# Reading a minibinder's interface with YgiN

The starting design is a 63-residue minibinder that rests its third helix against the quinol monooxygenase YgiN from Bacteroidota, with further contacts from its first helix and C-terminal tail. All structures and binding outcomes here are computed predictions, not measurements.

Target sequence: MPINLTVVFKSKPEHIEDVRAMLLNLVEKSREEKACLQYDLHHGTKNPEIFIFHEIWESQEGLDLHDQQPYIKKLVAEIPALIQEPAAIYHTELLNL

Starting binder: SNETETELIKRLIREGVRALRNGESVEEVERILSSLDEELADYYTWKVVYAVENGQEVEALFF

Folding the sequences together gives this model.
């Protein structure tokens, strides 16, 4: 069963470009994973500190493997110094088919 | 059964949240998460403490 996620990062103001670069690299790497059905990054136009992912994963098993990737572990090690709060993650269901 | 790292992290997060809600210290959360690599333990301790302080749920991993 597909897994739909919305993930929000709130960058520190002085680190917006560093966060942008890290998250764009994450898009590139994540889209290479077979289980990744959607991985789109949006940047806040009125709130430049805000970065939002819309993700679809083929299965929970695929998402779990994604969480184990070395580039995810690297992100978890590096990004806390650049963000104002822990990433907010929402598991969702599409209401409009 | 073979618990994946993701399953382990989720279980430890739930234990940390329960500990804080029962009035235990941040040091107890740190101890609960101490089996993880240091960077993961630090991040998830922050996440657990932040969520409990703000009345939020903590189910998701960093993705």
């Amino acid at each position: 069963m597909p897994i739909n996620l919305t993930v929000v990062f709130k960058s520190k103001p002085e680190h917006i470009e560093d966060v942008r670069a890290m998250l764009l690299n994450l898009v590139e790497k994540s889209r290479e994973e077979k289980a990744c059905l959607q991985y789109d990054l949006h940047h806040g136009t009125k709130n430049p500190e805000i970065f939002i992912f819309h993700e679809i994963w083929e299965s929970q098993e695929g998402l779990d493997l994604h969480d184990q990737q070395p580039y995810i572990k690297k992100l978890v090690a590096e990004i806390p110094a650049l963000i104002q709060e822990p990433a907010a993650i929402y598991h969702t269901e599409l209401l409009n088919l | 059964s073979n618990e994946t790292e993701t399953e382990l992290i989720k279980r430890l997060i739930r234990e940390g949240v329960r500990a804080l809600r029962n009035g235990e210290s941040v040091e107890e959360v740190e101890r609960i998460l101490s089996s993880l690599d240091e960077e993961l333990a630090d991040y998830y301790t922050w996440k657990v403490v932040y969520a409990v302080e703000n009345g939020q749920e903590v189910e998701a991993l960093f993705f």

On the binder's third helix, Tyr43, Trp46 and Tyr50 cover a target patch running from Val76 to Ala87. Binder Glu5 forms a salt bridge with target Lys73, while the tail lies beside target Asp67 and Ile89. Each candidate carries mutations in the binder and is compared with the reference, meaning the best design so far.

## The aromatic face of helix 3

Is W46I a help, a hindrance, or neither for binding?

Result: A large predicted hindrance. Binder Trp46 spreads across target Pro80, Ile83, Gln84, Glu85 and Pro86. With isoleucine, the binder cannot be placed reliably, probably because the smaller side chain cannot span that surface.

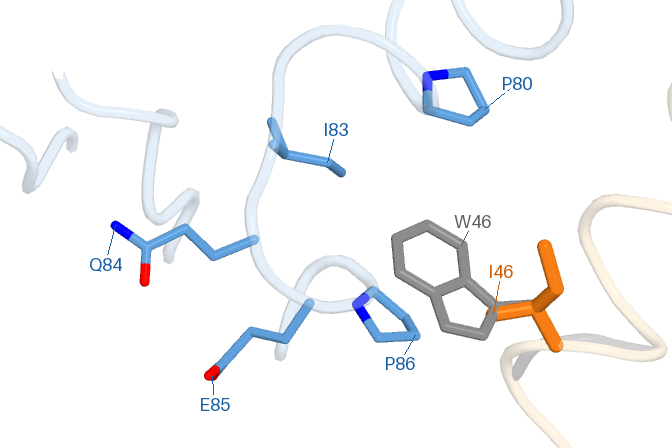
W46I laid onto the reference pose, with the old side chain gray, the new one orange, and target Pro80 and Ile83 through Pro86 blue. The close-ups each come from a single predicted structure, whose polar contacts are dashed; the text counts only contacts that most of the models share.

How would Y43R change the interaction with the target?

Result: It would be expected to weaken it greatly. Binder Tyr43 rests on target Val76 and Pro86 and hydrogen-bonds to the Ala87 backbone. The arginine candidate has no dependable binding geometry, suggesting that a flexible, charged chain suits this largely nonpolar patch poorly.

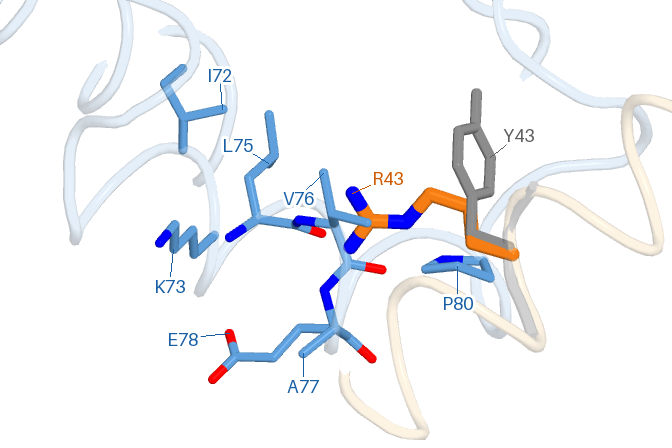
Y43R laid onto the reference pose, near target Ile72, Lys73, Val76 and Pro80.

Would Y50Q give a better binder than the reference?

Result: No, a much worse one is predicted. Binder Tyr50 lies against target Glu85 and Pro86 and hydrogen-bonds to Glu85. Glutamine can also donate hydrogen bonds, yet the complex becomes uncertain, so the ring's shape and reach probably matter.

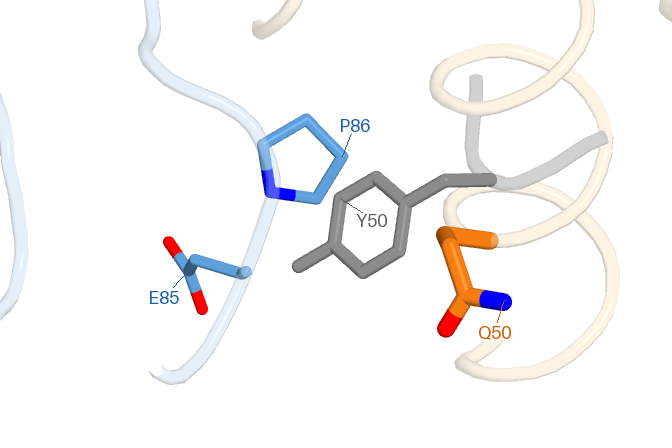
Y50Q beside target Glu85 and Pro86.

What is the binding outcome of Y43I+F62Y?

Result: A large predicted reduction. No convincing arrangement emerges. Isoleucine cannot supply binder Tyr43's hydrogen bond, whereas binder Phe62 only grazes target Asp67 and Ile89 to begin with. Y43I is the likelier cause, but the pair does not isolate it.

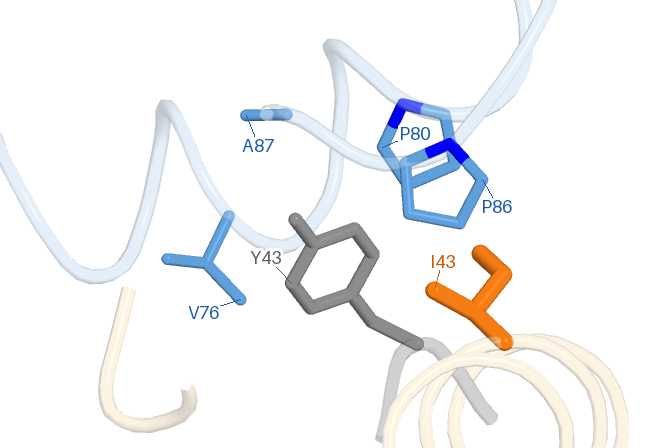
Y43I among target Val76, Pro80, Pro86 and Ala87.

## The tail beside target Asp67

What is the verdict on F62L: help, hindrance, or neither?

Result: Neither, really, in the prediction. Leucine sits more fully against target Asp67 than phenylalanine does, but a hydrocarbon presumably offers a carboxylate little. The starting design remains the reference.

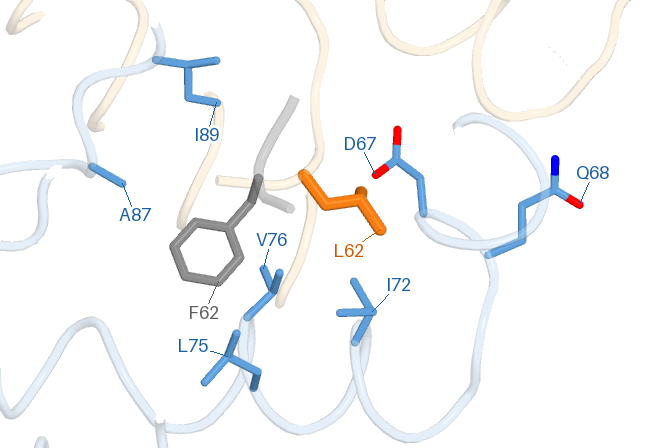
F62L with target Asp67, Gln68, Ile72 and Ile89.

How would F62S alter the interaction?

Result: It would strengthen it, as modelled. In place of phenylalanine's glancing contacts, binder Ser62 nestles against target Leu63 and hydrogen-bonds to Asp67 through both backbone and side chain. A small hydrogen-bond donor seems to suit this acidic neighbour. F62S is carried forward.

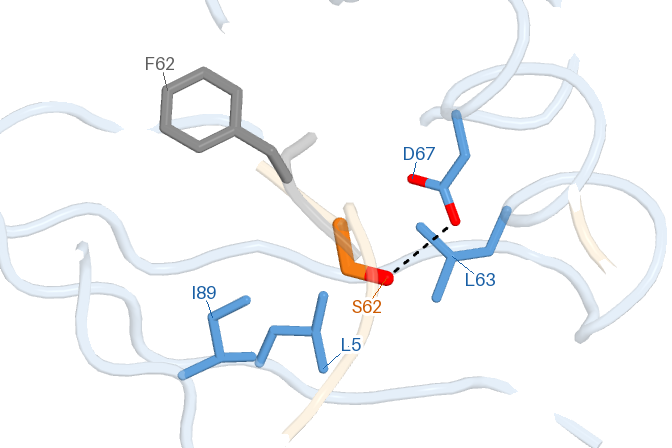
F62S, with the old binder laid onto the new pose, near target Leu5, Leu63, Asp67 and Ile89.

## Helix and tail along the target's loop and strand

Would ordering Y43F get you a better binder?

Result: No, a worse one is expected. In the reference, binder Tyr43 contacts target Val76, Pro80 and Pro86 and bonds to the Ala87 backbone. Phenylalanine lacks only the hydroxyl, yet the binder's placement becomes doubtful, which points to that hydrogen bond as an anchor.

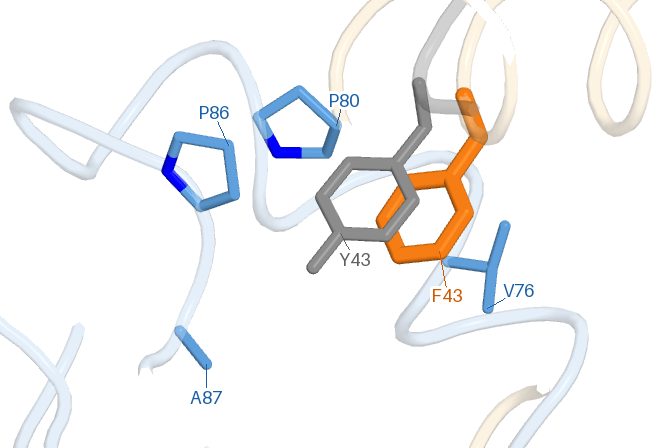
Y43F beside target Val76, Pro80, Pro86 and Ala87.

What does A60G do for binding?

Result: A predicted improvement. Binder Ala60 has no stable target contact in the reference, and Gly60 only brushes target Ile89. Next door, however, binder Glu59 gains hydrogen bonds with target His91 that involve both backbones. Glycine's flexibility may let the tail align with that strand. A60G joins F62S in the reference.

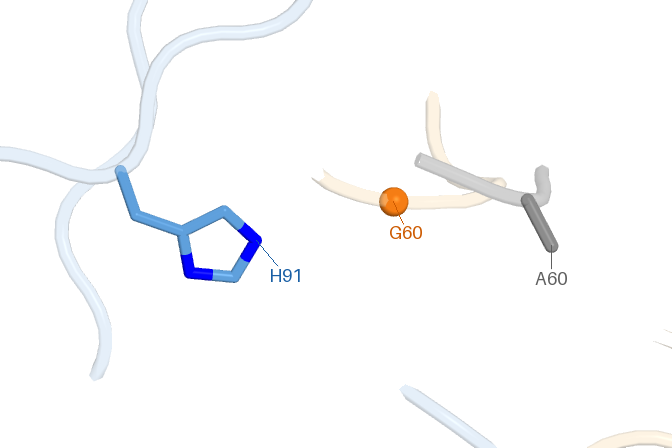
A60G near target His91.

Does G60A+S62D help binding, hinder it, or neither?

Result: It hinders predicted binding. Binder Ala60 again lacks a steady partner, and Glu59 loses its bonds to target His91. Binder Asp62 keeps the contact with target Leu63, adds Ile89 and hydrogen-bonds to His91 and Asp67, but also brings a negative charge close to Asp67. Repulsion, a stiffer tail or both could be responsible.

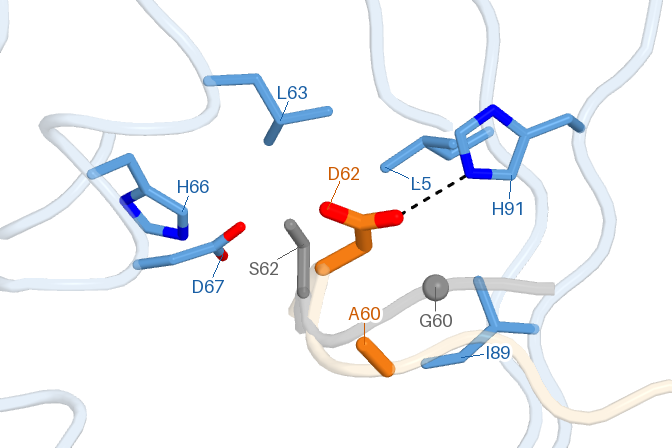
G60A+S62D with target Leu63, His66, Asp67, Ile89 and His91.

How would E59D+F63N affect the interaction?

Result: It would weaken the modelled interaction. In the reference, binder Phe63 sits among target Phe9, Leu75, Val76 and Ala87. Asparagine keeps the backbone bonds to target Tyr39 and His66 but loses Val76 and Ala87. Binder Asp59 gives up glutamate's hold on target Tyr90 and His91, and binder Ser62 leaves target Leu63. Either mutation could account for the decline.

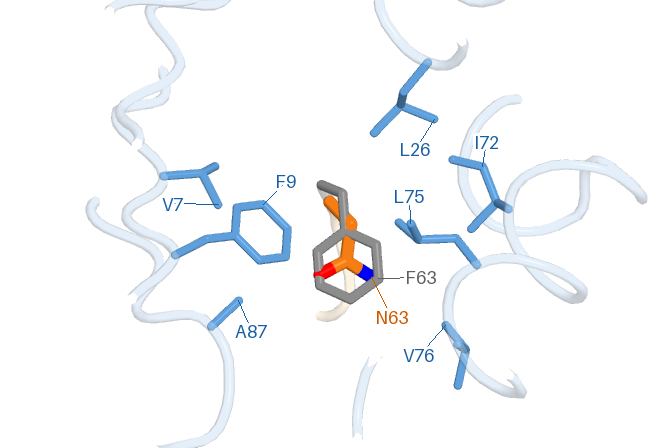
F63N among target Val7, Phe9, Leu75, Val76 and Ala87.

Would Y50E make a better binder than the reference?

Result: No, a worse one is computed. Glutamate still touches target Pro86 but loses tyrosine's packing and hydrogen bond with target Glu85. As with glutamine, the missing ring is a plausible cause, and an acid is also a poor partner for another acid.

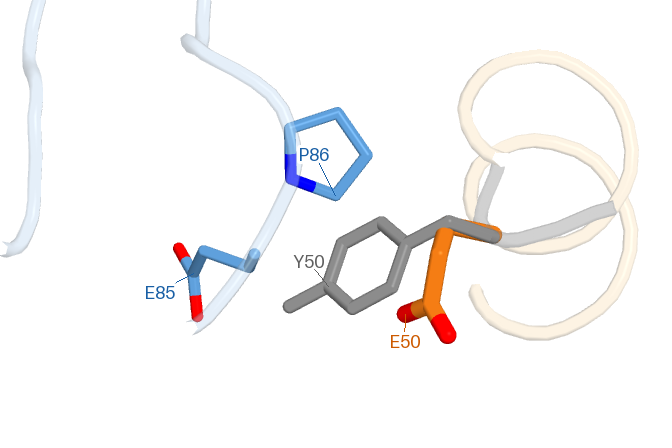
Y50E next to target Glu85 and Pro86.

## The tail's tip and its pocket

What is the outcome of S62R for binding?

Result: A large computed reduction. Arginine replaces serine's contacts with salt bridges to target Glu55 and Asp67 and packing against Asp67 and Ile89. Meanwhile, binder Glu59 loses its bonds to target His91, and binder Phe63 its backbone bond to target Tyr39. The bulky side chain appears to pull the tail out of position.

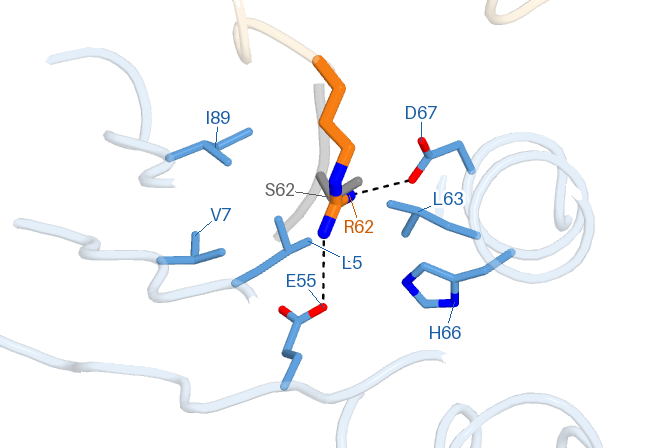
S62R, with the old binder laid onto the new pose, near target Glu55, Leu63, Asp67 and Ile89.

Would F63V be a help, a hindrance, or neither?

Result: Neither, as far as the prediction goes. Valine keeps target Phe9, Leu75 and the backbone bond to Tyr39, and trades Val76 and Ala87 for Val7 and Leu26. The bond to target His66 disappears, as does binder Ser62's contact with target Leu63. Gains and losses seem to balance, and the reference keeps Phe63.

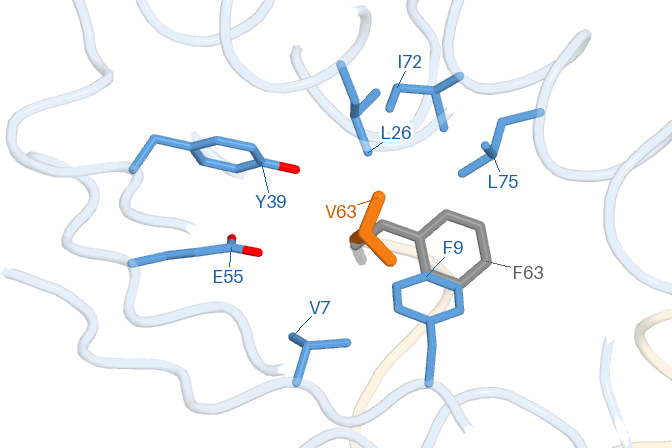
F63V among target Val7, Phe9, Leu26, Tyr39 and Leu75.

How would T6L+F63R change the interaction?

Result: It is predicted to weaken it sharply. The binder has no trustworthy placement. Leucine cannot make the side-chain hydrogen bond from binder Thr6 to target Gln68, and arginine puts a charge where binder Phe63 meets nonpolar residues. Their separate costs are unknown.

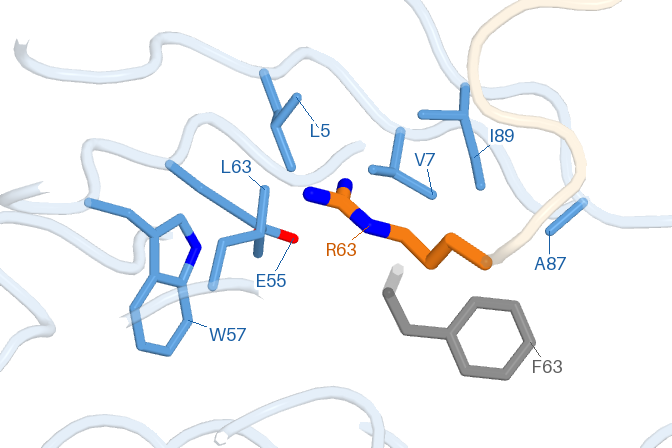
F63R laid onto the reference pose, near target Val7, Glu55, Trp57 and Ile89.

## The flanks of helix 3 and the base of the tail

Would choosing E39D+E59D give a better binder?

Result: Yes, a better one is predicted. Binder Asp39 touches target Ala77 as glutamate does. Binder Asp59 shifts from target Tyr90 and His91 to Ile89, lying against it and bonding to its backbone, while binder Phe63 loses its bond to target His66. The contacts do not clearly explain the gain, and E59D also appears in the unfavourable pair with F63N. Both E39D and E59D are carried forward.

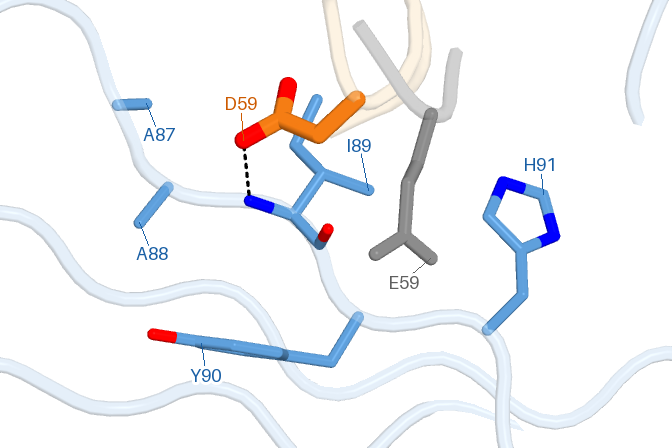
E59D alongside target Ala87 through His91.

What is the binding outcome of K47M+L61V?

Result: A large predicted improvement. Binder Met47 loses lysine's bond to the target Ala87 backbone and only skims Pro86, Ala87 and Ile89. Binder Val61, like leucine, makes little contact. Elsewhere, binder Thr6 bonds to target Asp67 and binder Asp59 to the target His91 backbone, although binder Glu7 nears the like-charged target Asp64. The gain may come from the binder settling differently, with neither mutation separately creditable. Both are kept.

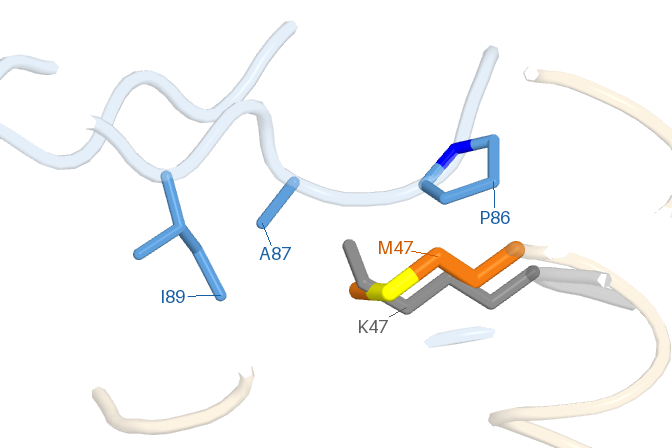
K47M beside target Pro86, Ala87 and Ile89.

## The whole interface

The best design overall carries E39D+K47M+E59D+A60G+L61V+F62S. It is predicted to bind far better than the start, with a confidently modelled interface.

Final binder: SNETETELIKRLIREGVRALRNGESVEEVERILSSLDEDLADYYTWMVVYAVENGQEVDGVSF

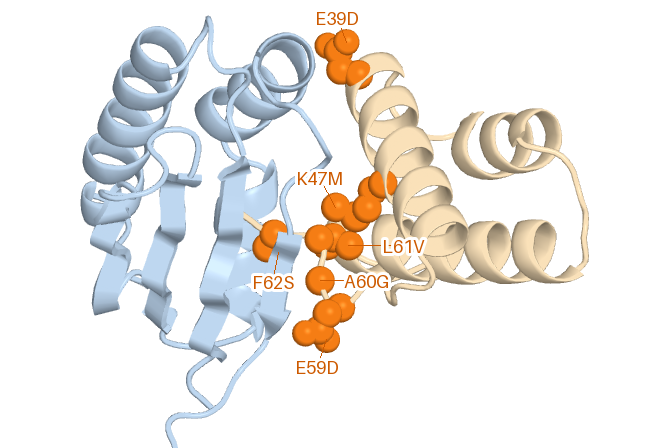
The final complex, with the target pale blue, the binder pale orange and side chains that differ from the start as orange spheres.

For this target, the predictions favour an aromatic face on the binder: Tyr43 with its hydroxyl, the broad ring of Trp46, and Tyr50 against target Glu85. Every replacement tried at these positions lowers predicted binding.

In the binder's tail, they favour flexible Gly60, a small hydrogen-bonding Ser62 beside target Asp67, and a nonpolar residue at 63, either phenylalanine or valine. Binder Asp39 with Asp59, and Met47 with Val61, are supported only as pairs.

The predictions argue against arginine at binder position 62, despite its salt bridges. Aspartate there and polar or charged residues at 63 also look worth avoiding, though that evidence comes from combined mutations.